User: The target is a PadR family transcriptional regulator from a Candidatus Bathyarchaeota archaeon.

Target sequence: MYSRALPTPYLNTGYTRIFERGDLRFLILNLLRKRSNHGYGLMKAISEEFQYTPSPGVLYPTLQMLEDMGYVKATQENNRKVYSITDEGIKYLEENYDIVRRIEAAHTYIDKFMLRKDIIETNRLLLMNYPYLSQKKIEKIHDTIREMNRRIREIIFE

Starting binder: SSSSSSLIAVFLFPDENGISTIFYISINDSTKKVEIFKLQVPLKDDKLTEENKKEIADFLRENLGDLTEEDVDFLVDLIASKAGEDSYFQYDHD

Here is the predicted structure of the unmutated complex.
Amino acid sequence: MYSRALPTPYLNTGYTRIFERGDLRFLILNLLRKRSNHGYGLMKAISEEFQYTPSPGVLYPTLQMLEDMGYVKATQENNRKVYSITDEGIKYLEENYDIVRRIEAAHTYIDKFMLRKDIIETNRLLLMNYPYLSQKKIEKIHDTIREMNRRIREIIFE
Amino acid sequence: SSSSSSLIAVFLFPDENGISTIFYISINDSTKKVEIFKLQVPLKDDKLTEENKKEIADFLRENLGDLTEEDVDFLVDLIASKAGEDSYFQYDHD
């Protein structure tokens, strides 16, 4: 049975990801254009840069697809596969530069909103305290969040 | 573990007493409900010890049933890299 959990900006589902389905290939290629890397290193680099972490079960099939398309190649180095972008992969990035620019612009969202200390503190307050809140306090917090969203919407569309 | 759950985010909140509270947010695949798991680990010099890493790995295996050993190893390393400050990250299973 489906649960209609309230969407919260702090507990993202797949609907509120920073990146769209299919963006991962461009994240990978853009990183490999800068330097070759192994799969673990790519996962770590994406996670550190974007606070978004592809699992091994997402990353490695994507790398395989890019290899099959001729956009990356893998070489065995010291018991690890190292992936490098090919000339065709560079051309593919250039043909999709508007997508790459959109991905790189995510740093503005991350820096200005996602990683703000007051946003993180709100998550901390709620996660640390939600088991102890009365229903009355929960409703007051919900009202506060709704009013905050109302005010933000006014600013965005003024 | 009982049923499969999809990890979607991790929050880390170290305090001034050297204790990090780690919240794991998941979606139960059967019920589609949000589940929140909490683990507290002591830090040494703002870092995870090898004992802490083992505790985190065991917690992940026991409570988030669809993680492979490769998932567990990577998540432990990632959590270790963020242990010294308030942070979070999203995790993508799909």
């Amino acid at each position: 049975m489906y649960s209609r959990a309230l969407p919260t900006p702090y507990l993202n589902t797949g609907y509120t990801r920073i990146f769209e389905r299919g963006d991962l290939r461009f994240l990978i290629l853009n990183l490999l254009r800068k330097r070759s890397n192994h799969g673990y290193g790519l996962m770590k680099a994406i996670s550190e840069e974007f606070q978004y972490t592809p699992s091994p079960g997402v990353l490695y099939p994507t790398l395989q697809m890019l290899e099959d398309m001729g956009y990356v190649k893998a070489t065995q180095e010291n018991n690890r596969k190292v992936y490098s972008i090919t000339d065709e992969g560079i051309k593919y990035l250039e043909e999709n530069y508007d997508i790459v620019r959109r991905i790189e612009a995510a740093h503005t969202y991350i820096d200005k909103f996602m990683l703000r200390k007051d946003i993180i503190e709100t998550n901390r307050l709620l996660l640390m305290n939600y088991p102890y809140l009365s229903q009355k306090k929960i409703e007051k917090i919900h009202d506060t969040i709704r009013e905050m969203n109302r005010r933000i919407r006014e600013i965005i569309f003024e | 573990s009982s049923s499969s759950s999809s990890l979607i985010a991790v929050f880390l909140f170290p305090d001034e007493n050297g204790i990090s509270t780690i919240f794991y947010i998941s979606i139960n695949d059967s019920t589609k409900k949000v589940e929140i798991f909490k683990l507290q680990v002591p830090l040494k010099d703002d870092k995870l010890t090898e004992e802490n890493k083992k505790e985190i790995a065991d917690f992940l295996r026991e409570n988030l049933g669809d993680l492979t050993e490769e998932d567990v190893d990577f998540l432990v390393d990632l959590i270790a890299s963020k242990a010294g400050e308030d942070s979070y990250f999203q995790y993508d299973h799909d």

Advisor: All structures and binding outcomes here are computational predictions, and none has been measured.

User: What does Val34→Ile/Asp71→Leu/Lys82→Tyr do to the binder? Val34 grazes target Ala5, Asp71 grazes target Ser55 and Pro56, and Lys82 hydrogen-bonds to target Gln51.

Advisor: Predicted affinity falls sharply, so the starting design remains the reference. No reliable complex emerges. Replacing the flexible lysine with a ring may cost the hydrogen bond, though any of the three could be responsible.

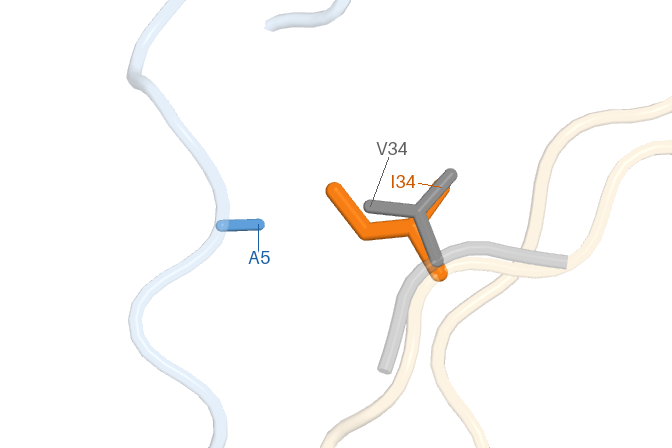
Val34→Ile overlaid on the reference pose near target Ala5, with the old side chain gray, the new one orange and target residues blue. Here and below, any dashes link polar atoms that lie close in one sampled model; the text counts only contacts that most of the models share.

User: And Lys33→Gly/Tyr88→Gln/Tyr91→Ala? Lys33 has no lasting contact, while on the fourth strand Tyr88 rests against target Met114, and Tyr91 against target Thr53 and Ser55.

Advisor: This mutant is predicted to bind far more weakly, and its placement is uncertain. Removing two rings plausibly strips packing surface, and glycine may loosen the third strand.

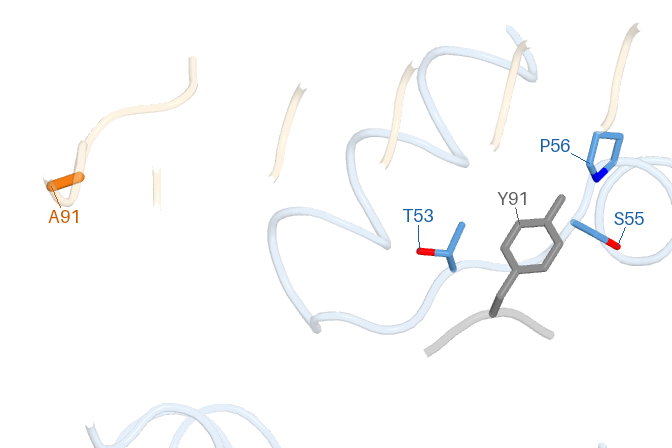
Tyr91→Ala overlaid on the reference pose beside target Thr53, Ser55 and Pro56.

User: What about Asp29→Glu/Lys38→Glu/Lys82→Arg? Of these, only Lys82 holds a steady contact, with target Gln51.

Advisor: Predicted affinity rises, and this becomes the reference. The binder shifts position. Its loop residue Glu29 forms a salt bridge with target Arg17, Glu38 on the third strand forms one with target Arg4, and Arg82 hydrogen-bonds to target Ser47 as well as Gln51. Longer reach and complementary charge probably help, but the credit cannot be divided.

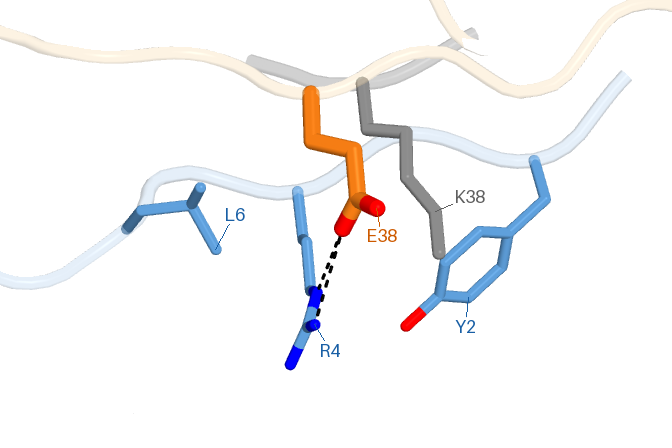
Lys38→Glu with target Tyr2, Arg4 and Leu6.

User: How does Tyr88→Phe/Gln90→Val fare? Tyr88 touches target Met114. Gln90 hydrogen-bonds to the backbone of target Thr16 and Ile18 and lies against Ile18 and Tyr52.

Advisor: It is predicted to bind more weakly than the reference. Phe88 adds contacts with target Gln51 and Leu115. Val90 keeps the backbone pairing with target Gln51 and Thr53, but its short, nonpolar side chain loses the glutamine's contacts, a likely cost.

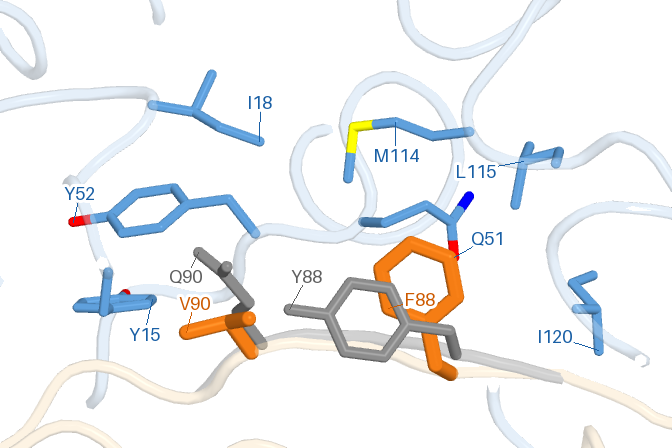
Gln90→Val and Tyr88→Phe among target Ile18, Gln51, Tyr52, Met114 and Leu115.

User: Consider Ser4→Asp/Phe74→Met/Gln90→Ile. Ser4 brushes target Arg21, Phe74 on the second helix covers target Tyr40, Met43, Lys44 and Thr53, and Gln90 bonds to the target backbone.

Advisor: The result is a large fall in predicted affinity, with no dependable pose. Isoleucine, like valine, cannot supply the side-chain hydrogen bonds of Gln90, although the other mutations may contribute.

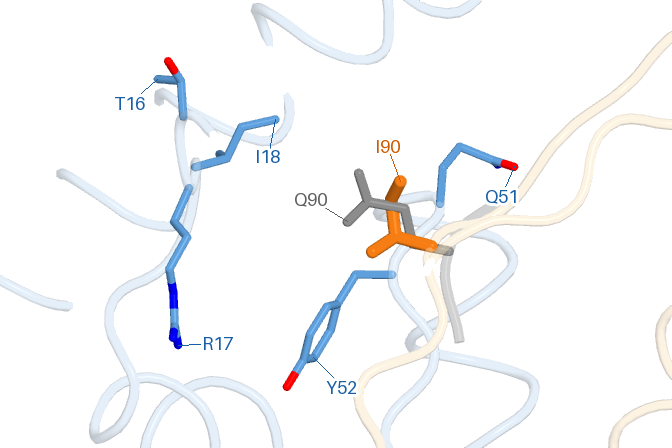
Gln90→Ile near target Thr16, Arg17, Ile18, Gln51 and Tyr52.

User: What happens with Ile36→Leu/Phe74→Val? Ile36 pairs its backbone with target Leu6 and touches Leu6 and Thr8, while Phe74 covers the patch around target Met43.

Advisor: The mutant is predicted to bind more tightly and is the new reference. Leu36 lies against target Leu127 and Tyr130, Val74 touches target Met43 and Pro56, and the backbone of binder Pro14 gains a hydrogen bond to target Arg124. These aliphatic side chains may let the binder settle better onto both nonpolar patches, though neither is tested alone.

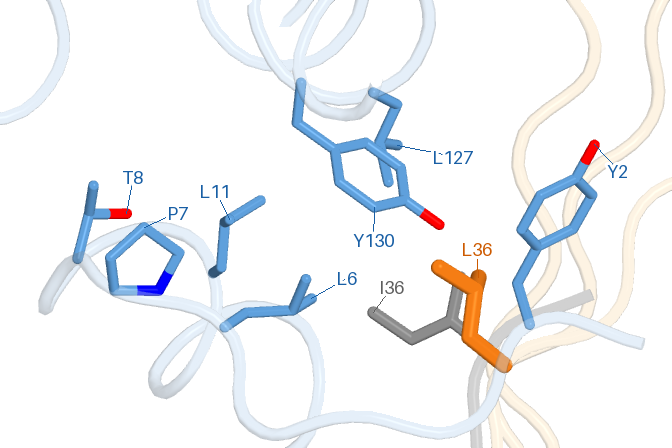
Ile36→Leu with target Leu6, Thr8, Leu127 and Tyr130.

User: And Asp86→Tyr/Phe89→Gln? The loop residue Asp86 forms a salt bridge with target Arg124 but sits near the like-charged Glu121. Phe89 leans on target Gln51.

Advisor: Predicted affinity drops steeply, and no trustworthy complex forms. Losing the salt bridge and the ring's packing may outweigh any relief from repulsion.

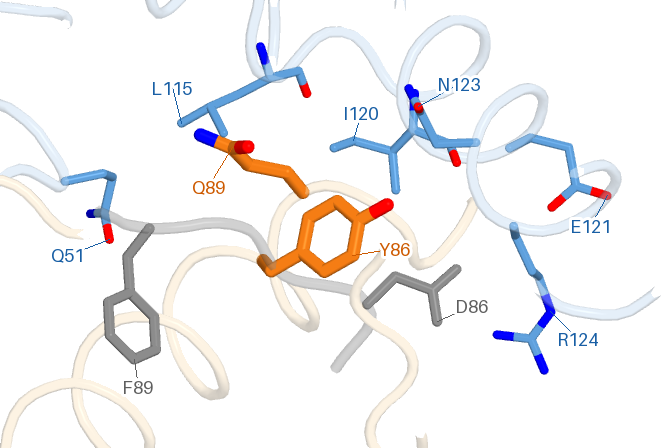
Asp86→Tyr and Phe89→Gln overlaid on the reference pose near target Gln51, Glu121 and Arg124.

User: What of Phe13→Asp/Asp92→Arg? Phe13 on the first strand contacts target Asn123, Arg124 and Leu127. Asp92 forms salt bridges with target Arg17 and Arg21 and hydrogen-bonds to Tyr52.

Advisor: Much weaker binding is predicted, without a credible pose. Either mutation could explain it: one puts a charge against a leucine, and the other puts a positive charge between two arginines.

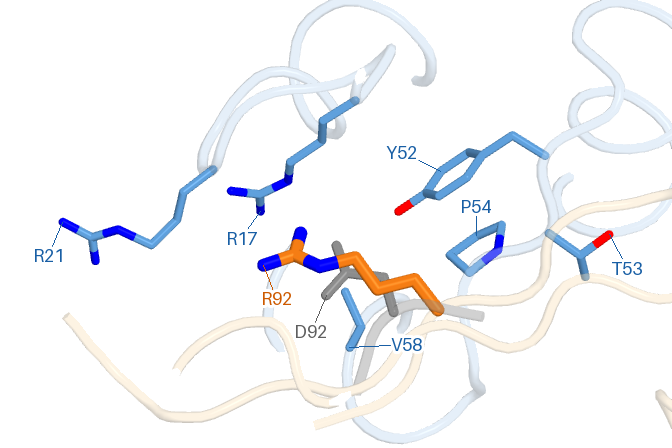
Asp92→Arg near target Arg17, Arg21 and Tyr52.

User: How about Glu29→Gln/Asp71→Glu? Glu29 pairs with target Arg17, and Asp71 only skims target Ser55 and Pro56.

Advisor: This mutant is predicted to bind much more weakly. Gln29 still hydrogen-bonds to target Arg17 but lacks the charge for a salt bridge. Glu71 meets target Pro56, which binder Val74 no longer touches. The lost charge may matter, as may the altered helix packing.

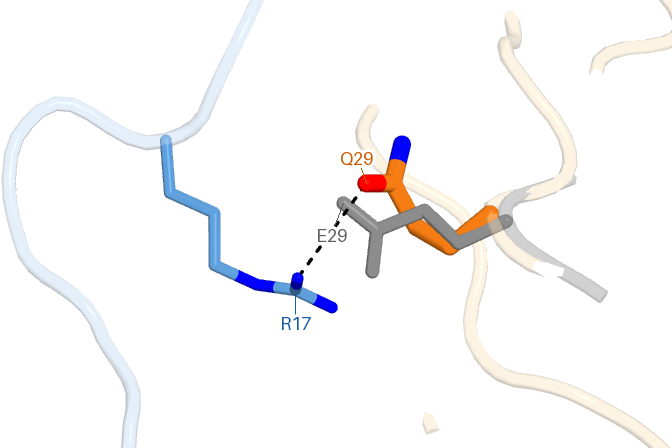
Glu29→Gln beside target Arg17, with the reference binder overlaid on the mutant pose.

User: What does Leu7→Tyr/Phe11→Leu/Tyr88→Gln give? Leu7 touches target Arg17, Phe11 target Asn123 and Leu127, and Tyr88 target Met114.

Advisor: Predicted affinity falls. Tyr7 hydrogen-bonds to the backbone of target Tyr15 and Arg17, and Gln88 to that of target Met114. Leu11 keeps target Leu127 but trades Asn123 for Tyr15, and binder Pro14 loses its bond to target Arg124. The new hydrogen bonds apparently do not repay the loss of that bond and two rings.

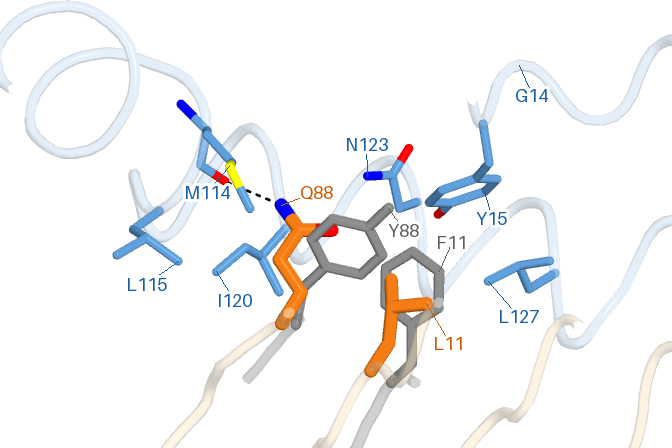
Tyr88→Gln and Phe11→Leu with target Tyr15, Met114, Asn123 and Leu127.

User: And Ala9→Ser/Ile27→Met? Ala9 is just within reach of target Tyr15, and Ile27 rests against it.

Advisor: Predicted affinity is essentially unchanged, so the reference stays. Ser9 still grazes target Tyr15, while Met27 makes no lasting contact, suggesting that this edge is tolerant. Binder Pro14 and Asp86 also lose their bonds to target Arg124, so those appear dispensable here.

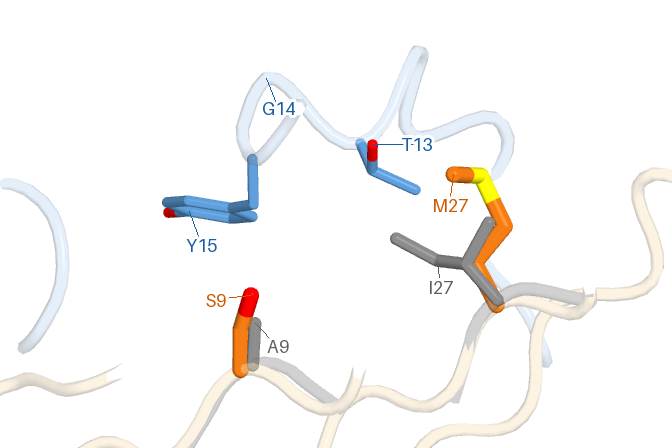
Ile27→Met and Ala9→Ser near target Thr13, Gly14 and Tyr15.

User: What about Thr21→Val/Glu29→Trp? Thr21 on the second strand touches target Met128, and Glu29 pairs with target Arg17.

Advisor: The mutant is predicted to bind far more weakly. Val21 loses its contact, Trp29 lies against target Arg17 without a salt bridge, and binder Phe11 and Phe13 both leave target Leu127. The missing charge and disturbed aromatic packing are both plausible causes.

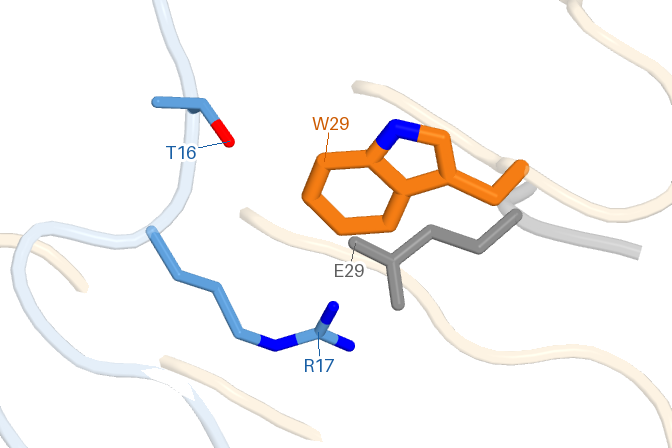
Glu29→Trp beside target Thr16 and Arg17.

User: Consider Phe11→Arg/Leu78→Met/Asp94→Arg. Phe11 contacts target Asn123 and Leu127, Leu78 touches target Thr53, and the terminal Asp94 forms a salt bridge with target Arg21.

Advisor: A steep fall in predicted affinity follows. Arg11 finds no steady partner, Met78 moves to target Lys44, and Arg94 only brushes target Arg21, Ser55 and Val58. Arginine probably suits neither the nonpolar patch nor the basic one.

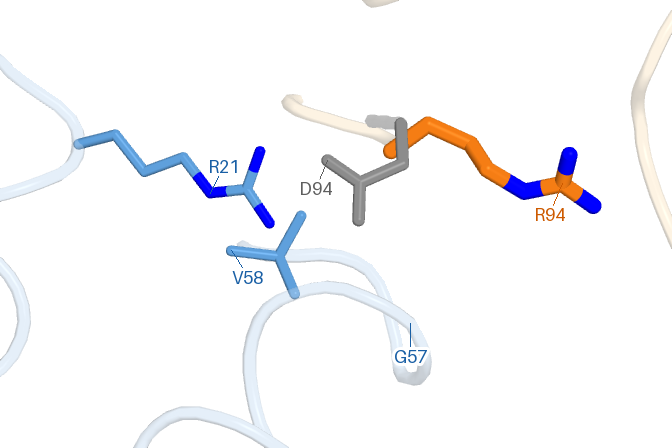
Asp94→Arg near target Arg21, Gly57 and Val58.

User: How does Phe13→Tyr/Thr21→Val do? Phe13 lies on target Asn123, Arg124 and Leu127, and Thr21 on target Met128.

Advisor: It is predicted to bind much more weakly. Tyr13 hydrogen-bonds to the backbone of target Ile120 and leaves Asn123 and Leu127, while Val21 again loses target Met128. The hydroxyl may draw the ring out of place, but Thr21→Val features in two large falls and is also suspect.

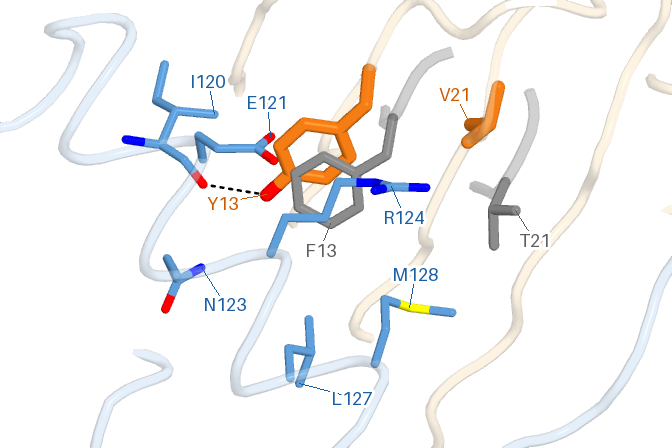
Phe13→Tyr and Thr21→Val with target Ile120, Asn123, Arg124, Leu127 and Met128.

User: And Phe37→Pro/Arg82→Gln? Phe37 has no regular target contact, and Arg82 hydrogen-bonds to target Ser47 and Gln51.

Advisor: Predicted affinity falls a long way, and the pose is unresolved. Proline lacks a backbone NH and may disrupt the third strand, while glutamine may be too short to bridge both target residues.

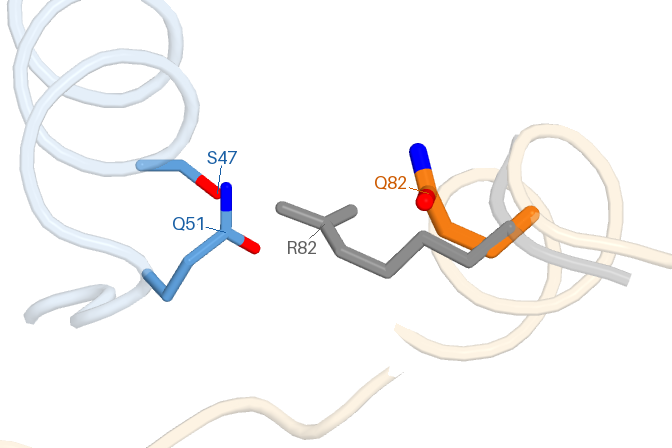
Arg82→Gln overlaid on the reference pose beside target Ser47 and Gln51.

User: What happens with Phe13→Trp/Phe23→Tyr/Tyr88→Phe? Phe13 and Phe23 share target Leu127, Phe23 also touches target Met128, and Tyr88 touches target Met114.

Advisor: Far weaker binding is predicted, and the binder shifts. Trp13 moves to target Lys117, Tyr23 hydrogen-bonds to target Arg124, and Phe88 leaves target Met114 for Ile18, Gln51, Ile110 and Leu115. Binder Phe11, Trp13 and Tyr23 all lose target Leu127, suggesting that bulkier or more polar rings fit that patch poorly.

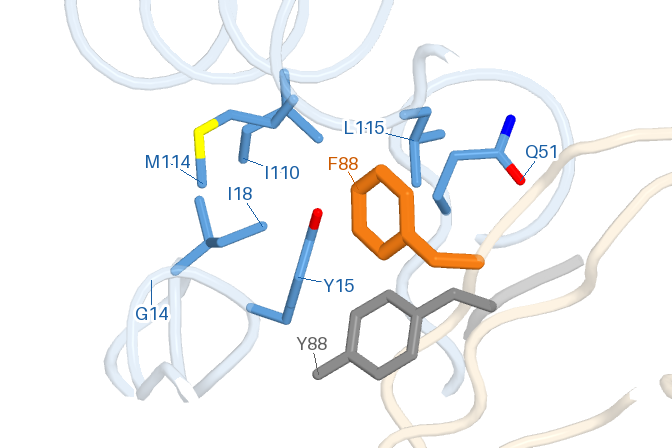
Tyr88→Phe among target Ile18, Gln51, Ile110, Met114 and Leu115.

User: Which design is best overall?

Advisor: The reference carrying Asp29→Glu/Ile36→Leu/Lys38→Glu/Phe74→Val/Lys82→Arg, which has a confidently modelled interface and is predicted to bind far more tightly than the start.

Its sequence: SSSSSSLIAVFLFPDENGISTIFYISINESTKKVELFELQVPLKDDKLTEENKKEIADFLRENLGDLTEEDVDVLVDLIASRAGEDSYFQYDHD

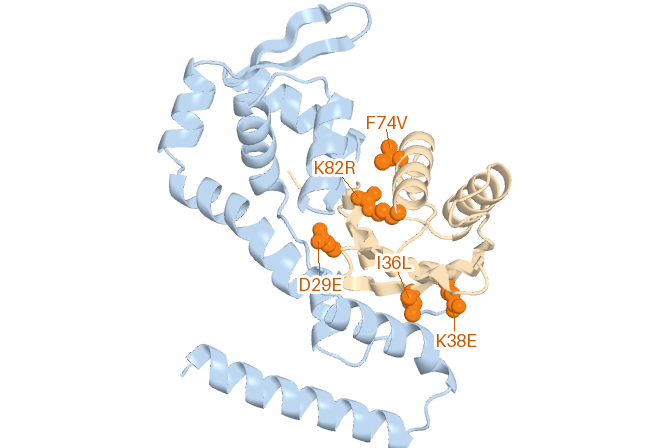
The whole final complex, with the target pale blue, the binder pale orange and the side chains that differ from the start as orange spheres.

User: What does this target want from a binder?

Advisor: Every mutant combines mutations, so preferences at single positions are inferences. The predictions favor a binder strand, residues 90 to 92, that pairs with the backbone of target Gln51, Thr53 and Ser55. Gln90 adds side-chain hydrogen bonds, with aromatics around it at 88, 89 and 91.

Target Arg17 and Arg21 appear to want acidic partners, supplied by binder Glu29, Asp92 and Asp94. The patch around target Leu127, Met128 and Tyr130 suits binder phenylalanines at 11, 13 and 23, with Leu36 and Thr21 alongside. On the binder's helix, the favored design sets a compact Val74 against target Met43 and Pro56, and a long hydrogen-bond donor, Arg82, against target Ser47 and Gln51.

The predictions argue against neutralizing or reversing those acidic residues, placing nonpolar side chains at 90 or valine at 21, putting proline in the third strand, and introducing charged, more polar or bulkier groups into the phenylalanine cluster.